Tuning a minibinder against a response regulator receiver protein

A phenylalanine sits on a loop of the target, a response regulator receiver protein from Nitrososphaerota. Beside it runs a helix with nonpolar side chains among acidic ones, and a three-helix minibinder of 66 residues is modelled across both.

Target sequence: MYNIPTAIVVDDDAETVSVFCEYLKILDVKVEGFGYNGKEAKELYVKFRPDIVFLDLVMPDYDGFYALEKIMQADPEANVVILTASHLDWYDQKRLEKMRPSKVILKPFDVDVVAELVDEHRKPLQRIRG

Starting binder: VRLERLKRLFRLLSAALIKKRARRAKSPGEAERERREVLRIRREVMAMKDEAEIMREIKKYMKEAL

The predicted pose of the binder on its target:
Amino acid sequence: MYNIPTAIVVDDDAETVSVFCEYLKILDVKVEGFGYNGKEAKELYVKFRPDIVFLDLVMPDYDGFYALEKIMQADPEANVVILTASHLDWYDQKRLEKMRPSKVILKPFDVDVVAELVDEHRKPLQRIRG
Amino acid sequence: VRLERLKRLFRLLSAALIKKRARRAKSPGEAERERREVLRIRREVMAMKDEAEIMREIKKYMKEAL
Repeated sequence: MYNIPTAIVVDDDAETVSVFCEYLKILDVKVEGFGYNGKEAKELYVKFRPDIVFLDLVMPDYDGFYALEKIMQADPEANVVILTASHLDWYDQKRLEKMRPSKVILKPFDVDVVAELVDEHRKPLQRIRG
Repeated sequence: VRLERLKRLFRLLSAALIKKRARRAKSPGEAERERREVLRIRREVMAMKDEAEIMREIKKYMKEAL
């Protein structure tokens, strides 16, 4: 018996969110919420404290850099996986590296990468700290 | 049960594919041809009985749609 990983999904493209959330459910991930901008990403994180955040960088108004900053401020241990179509210039790449997301994935990508990331958070149901 | 979930995912994916291909289409005629192509693919996937085969189609088209 393994714990069920929890996640949130944030991307401004509603079709992407729908497909990605359903894929995660097939992988036996509990999708606790979804959002369409960085402000919603921060709000969802604080509410749910999910095991994994799937976050797009390019979003109107409150973008993924905003979201990542606010999430890491709220929880320096947050597991944020960036998904982006944008090739970052040198400045943005260095900015992102300093913020220390768990992983940056460029679109298009093989969705098996997502399955691998999810599997890293599957652990036998067991209380180690007593 | 898993087969039905995979087919549901593919229906969502096919809708996303139609919209994505329509946005990049250079004419209404091209958009219509792409829509028909995606619907043909969907019919083929809905007829599949092997979960691994359906998953391969999902992975293939998710790469384009996402």

None of these binders has been made or tested, so every structure and outcome is a prediction. Initially, binder helix 1 follows the target helix from E15 to I26, while helix 3 reaches target P108, F109, V111 and D112. Each trial mutates the template, meaning the best binder so far.

1. Q: K63 in helix 3 rests against target P108 and F109. What does K63P do? A: It is predicted to be helpful and enters the template. Proline keeps only the F109 contact, but the binder's last residue, L66, now meets F109 and forms a backbone hydrogen bond to target K107. Proline may steer the tail toward that loop.

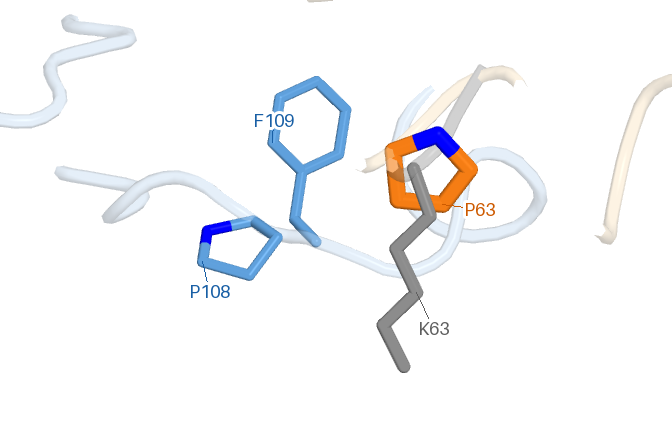
K63P beside target P108 and F109, with the old side chain gray, the new one orange and the target blue. Each close-up shows one of several predicted models, with close polar atoms joined by dashes; the text follows the consensus of the predictions, so the two can differ.

2. Q: Binder A16 touches target E15, K59 pairs with target D112, and M62 and L66 cover the nonpolar patch around target V19. How do A16T, K59H, M62V and L66R fare together? A: They score far below the template. No reliable pose emerges, though a lost salt bridge and a charge on the nonpolar patch are plausible causes.

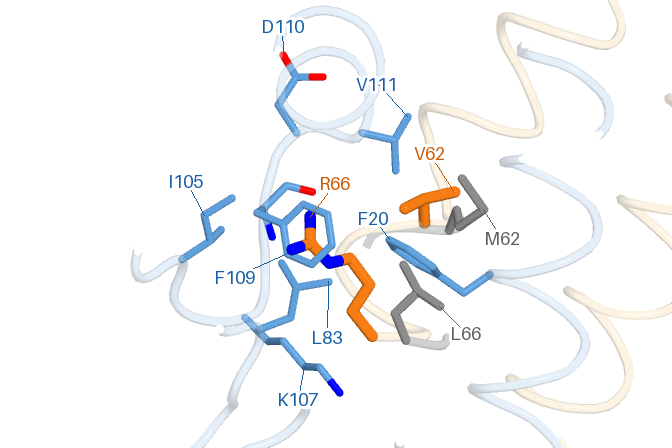
L66R and M62V laid onto the earlier pose, near target F20, F109 and V111.

3. Q: Binder R5 touches target I26, A65 grazes target T16, and P63 and L66 share target F109. What about R5V, P63F, A65L and L66Y? A: The calculation strongly disfavors them. F63 adds target P108, L65 reaches target V19, and Y66 hydrogen-bonds to the target backbone at T16 and F20. These contacts do not explain the drop.

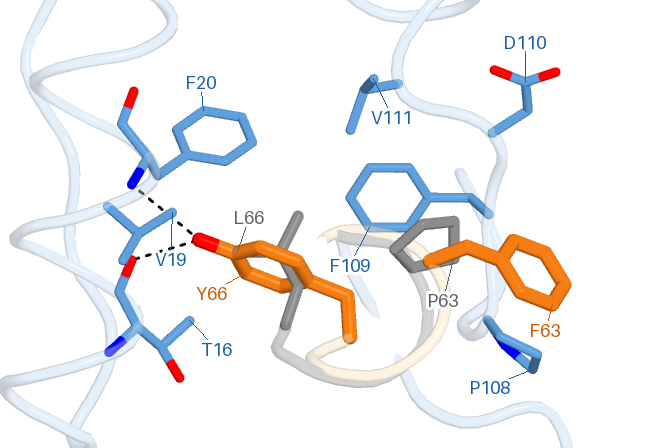
L66Y and P63F with target T16, F20, P108 and F109.

4. Q: Binder R2 and R5 contact target I26, L9 nestles among target V19, E22, Y23 and I26, and R35 has no steady partner. What follows from R2L, R5E, L9Y and R35V? A: The variant is inferior by the score. Y9 keeps its neighbors and hydrogen-bonds to the V19 backbone, but binder R8 loses its salt bridge to E22, and binder M62 leaves V19. Tyrosine may be too bulky here, though its effect is not isolated.

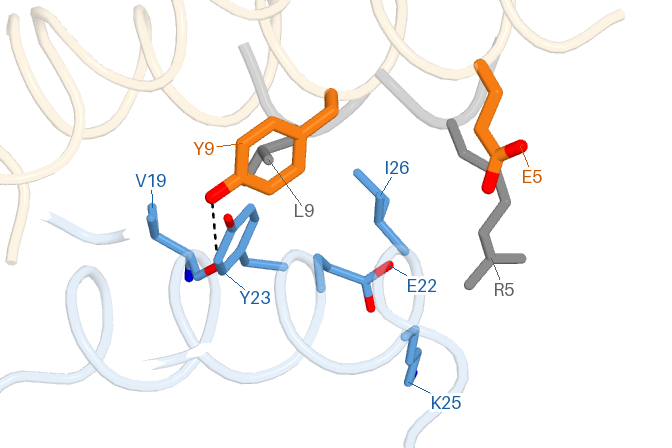
L9Y and R5E with target V19, E22, Y23 and I26.

5. Q: Binder R2 hydrogen-bonds to the backbone of target I26 and R5 leans on that residue, while V1 and A15 lack steady contacts. How do V1S, R2L, R5Q and A15K perform? A: They score above the template, and all four carry forward. Q5 still meets I26, L2 brushes it, and K15 grazes target E15. Moving positive charge toward that acid may help, but the contacts offer no clear explanation.

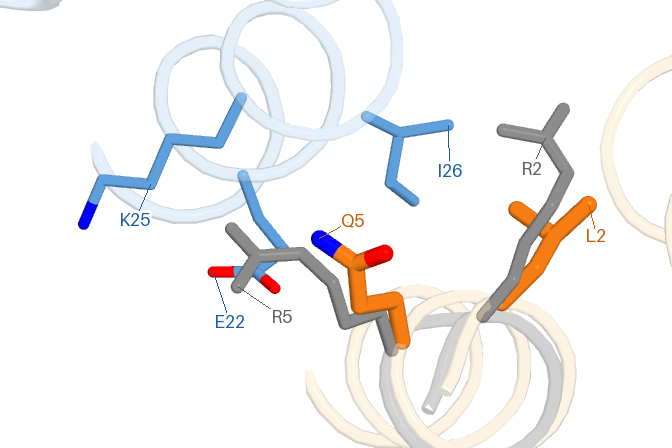
R5Q and R2L near target E22, K25 and I26.

6. Q: R23 in binder helix 1 makes no lasting target contact. Does R23H matter? A: It is predicted to be harmless, and the template stays. Histidine finds no partner either, which probably explains the indifference.

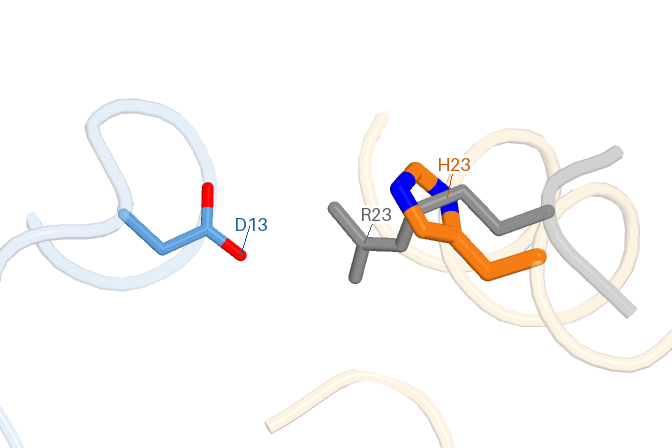
R23H with target D13.

7. Q: Binder Q5 touches target I26 and P63 touches target F109, while S27 and E57 lie outside the interface. What do Q5R, S27G, E57K and P63K do? A: They score about level with the template and are not kept. R5 hydrogen-bonds to the backbone of target K25, and K63 regains target P108. The other mutations may offset the loss of proline, or it may matter less in this template.

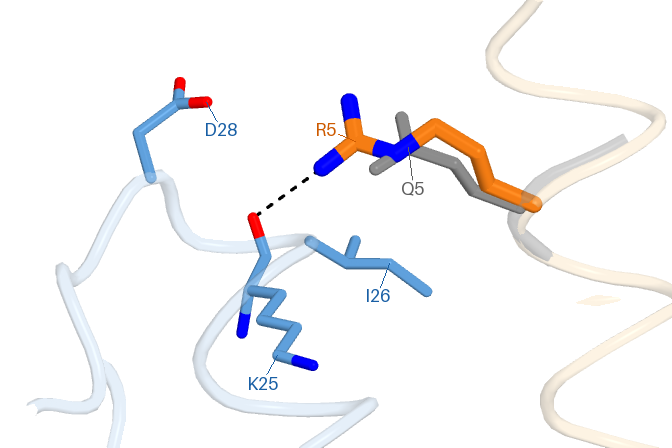
Q5R beside target K25, I26 and D28.

8. Q: Binder R8, K19 and K59 form salt bridges with target E22, D13/E15 and D112 respectively, and M62 spans target V19, Y23 and V111. What happens with R8N, K19R, K59F and M62V? A: The set is predicted to be very harmful. R19 preserves its bridges, but neutral N8 and F59 cannot. The shorter V62 trades V19 and Y23 for target F109, and the tail's bond to target K107 disappears. Lost charge pairing and lost reach could both contribute.

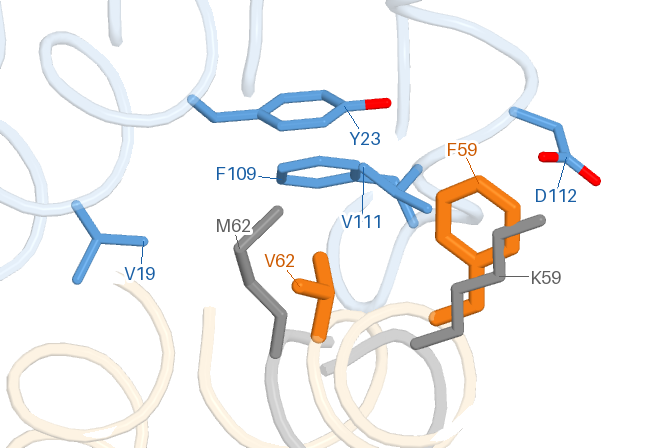
M62V and K59F with target V19, Y23, V111 and D112.

9. Q: Binder L66 lies among target T16, V19, F20 and F109, with its backbone bonded to target K107. What does L66D do? A: It is far inferior by the score. Aspartate abandons those contacts for target P108 and a hydrogen bond to the F109 backbone, while binder P63 loses F109 and K19 loses target D13. The likely reason is that a carboxylate is costly to bury among nonpolar side chains.

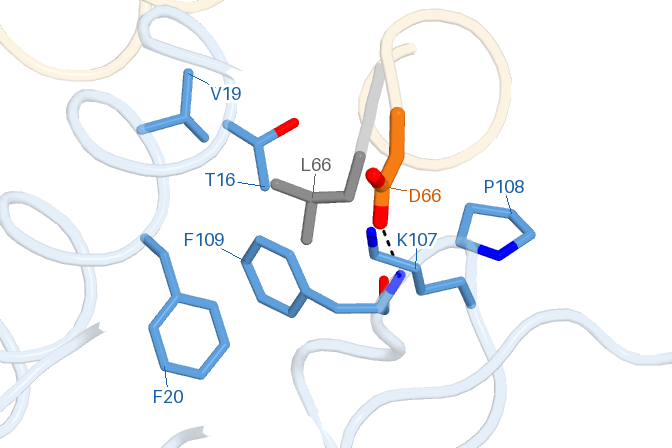
L66D with target T16, V19, F20, K107, P108 and F109.

10. Q: Along helix 1, Q5, L13 and A16 touch target I26, V19 and E15 respectively, with L9 settled against target V19, E22, Y23 and I26. How do Q5D, L9A, L13F and A16L fare? A: They are heavily disfavored by the calculation. The binder cannot be placed with confidence. Shrinking L9 while enlarging positions 13 and 16 may spoil the fit between the helices.

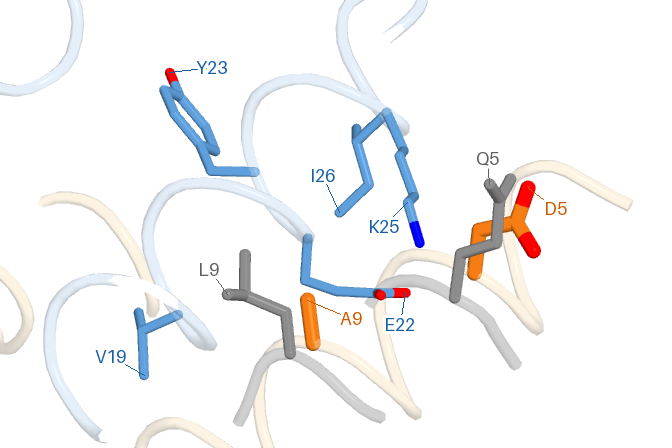
L9A and Q5D with target V19, E22, Y23 and I26.

11. Q: Binder L2 only skims target I26. Does L2M change anything? A: The score is essentially unmoved, so leucine stays. Methionine makes the same glancing contact, suggesting that this position contributes little packing.

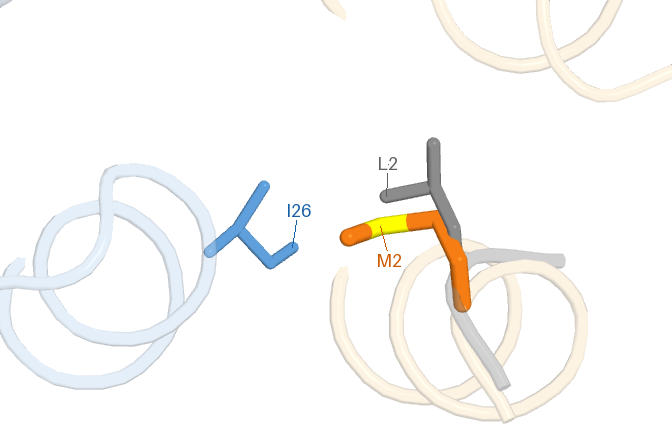
L2M beside target I26.

12. Q: Binder L12 lies on target S18 and E22, L13 on target V19, and K59 on target V111 and D112, while K15 grazes target E15. What about L12F, L13Q, K15W and K59L? A: This variant scores far below the template. F12 adds V19, Q13 keeps it, and W15 remains peripheral. L59 shifts to target Y23, giving up the D112 salt bridge, which may account for part of the loss.

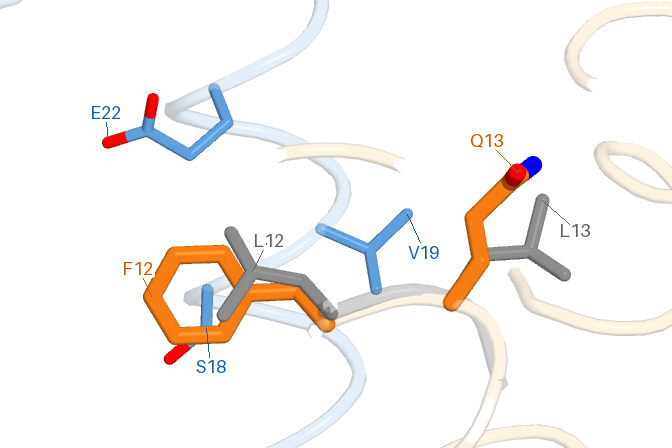
L12F and L13Q with target S18, V19 and E22.

13. Q: Binder Q5 sits against target I26. What is the effect of Q5E? A: The calculation has no real preference, and glutamine remains. Glutamate also rests on I26, probably because the contact uses the carbon stem that both side chains share.

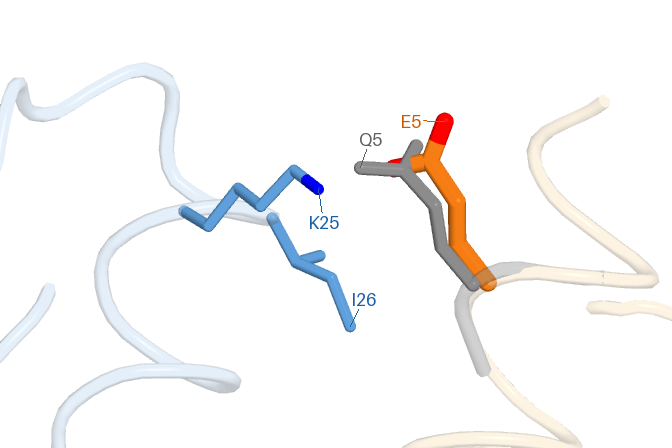
Q5E near target K25 and I26.

14. Q: Binder L13 and L66 both touch target V19, K15 skims target E15, and K19 bridges target D13 and E15. How do L13F, K15R, K19A and L66M perform? A: Together they are predicted to be harmful. F13 keeps V19, but R15 and A19 have no steady partners. M66 stays on the nonpolar patch while losing target T16 and K107. The missing salt bridges and altered tail are both reasonable suspects.

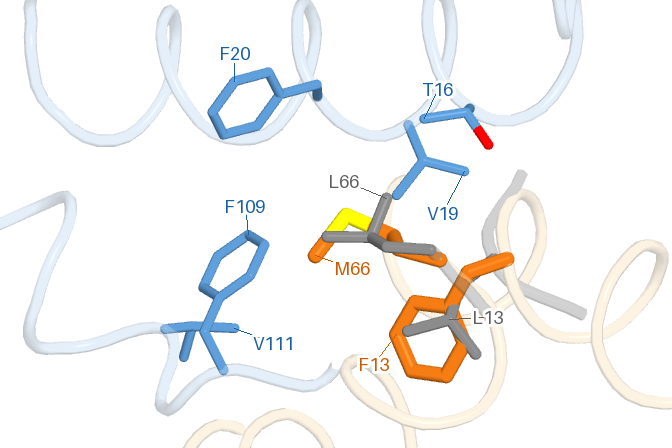
L66M and L13F with target T16, V19, F20 and F109.

15. Q: With binder Q5 still against target I26, what does Q5R do alone? A: It is predicted to be harmless but brings no gain, so the template stands. Arginine keeps the I26 contact. Charge seems unimportant here, and R5Q alone probably does not explain trial 5.

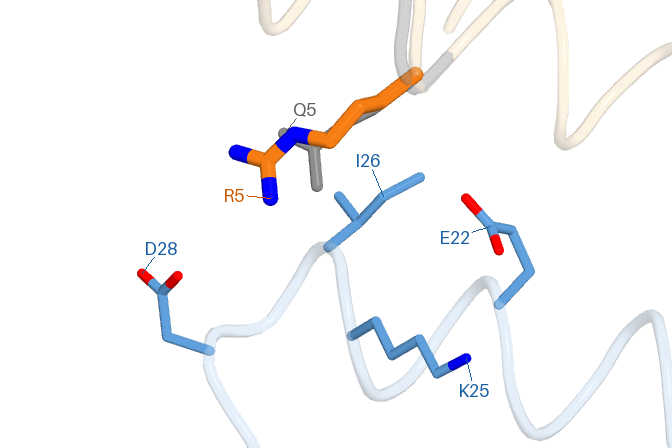
Q5R with target E22, K25, I26 and D28.

16. Q: Binder L12 covers target S18 and E22. How does L12F fare by itself? A: It scores below the template. The ring keeps both contacts and adds target V19, so no lost contact explains the result. Leucine may simply fit better between the helices.

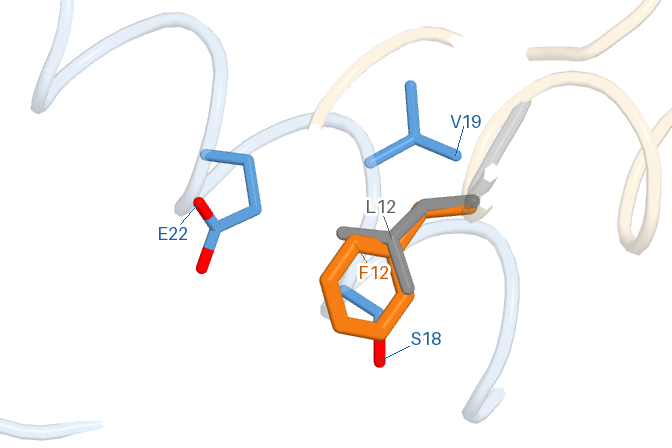
L12F beside target S18, V19 and E22.

The best design is the template from trial 5, carrying V1S, R2L, R5Q, A15K and K63P. It scores far above the start, and its interface is predicted with confidence.

Final binder: SLLEQLKRLFRLLSKALIKKRARRAKSPGEAERERREVLRIRREVMAMKDEAEIMREIKKYMPEAL

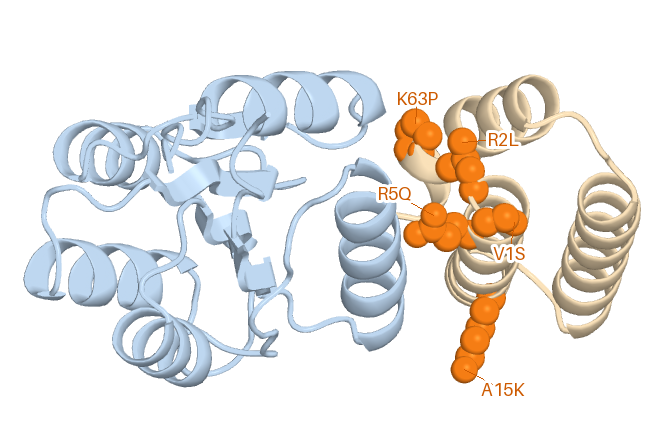
The final complex, with the target pale blue, the binder pale orange and side chains that differ from the start as orange spheres.

The predictions favor a nonpolar core of binder L9, L12, L13, M62 and L66 over the target surface around V19, F20, Y23 and F109. Single mutations support leucine over phenylalanine at 12 and over aspartate at 66, whereas evidence for the other core positions comes from combined changes. Proline at 63 appears to help seat the tail.

Around that core, the calculation favors designs with positive side chains facing the target's acids: binder R8 with E22, K19 with D13 and E15, and K59 with D112, although none is tested alone. Binder positions 2, 5 and 23 tolerate the single mutations tried. The predictions argue against a charged side chain at 66, aromatic replacements for the core leucines, and combinations that shorten core side chains or remove the surrounding salt bridges.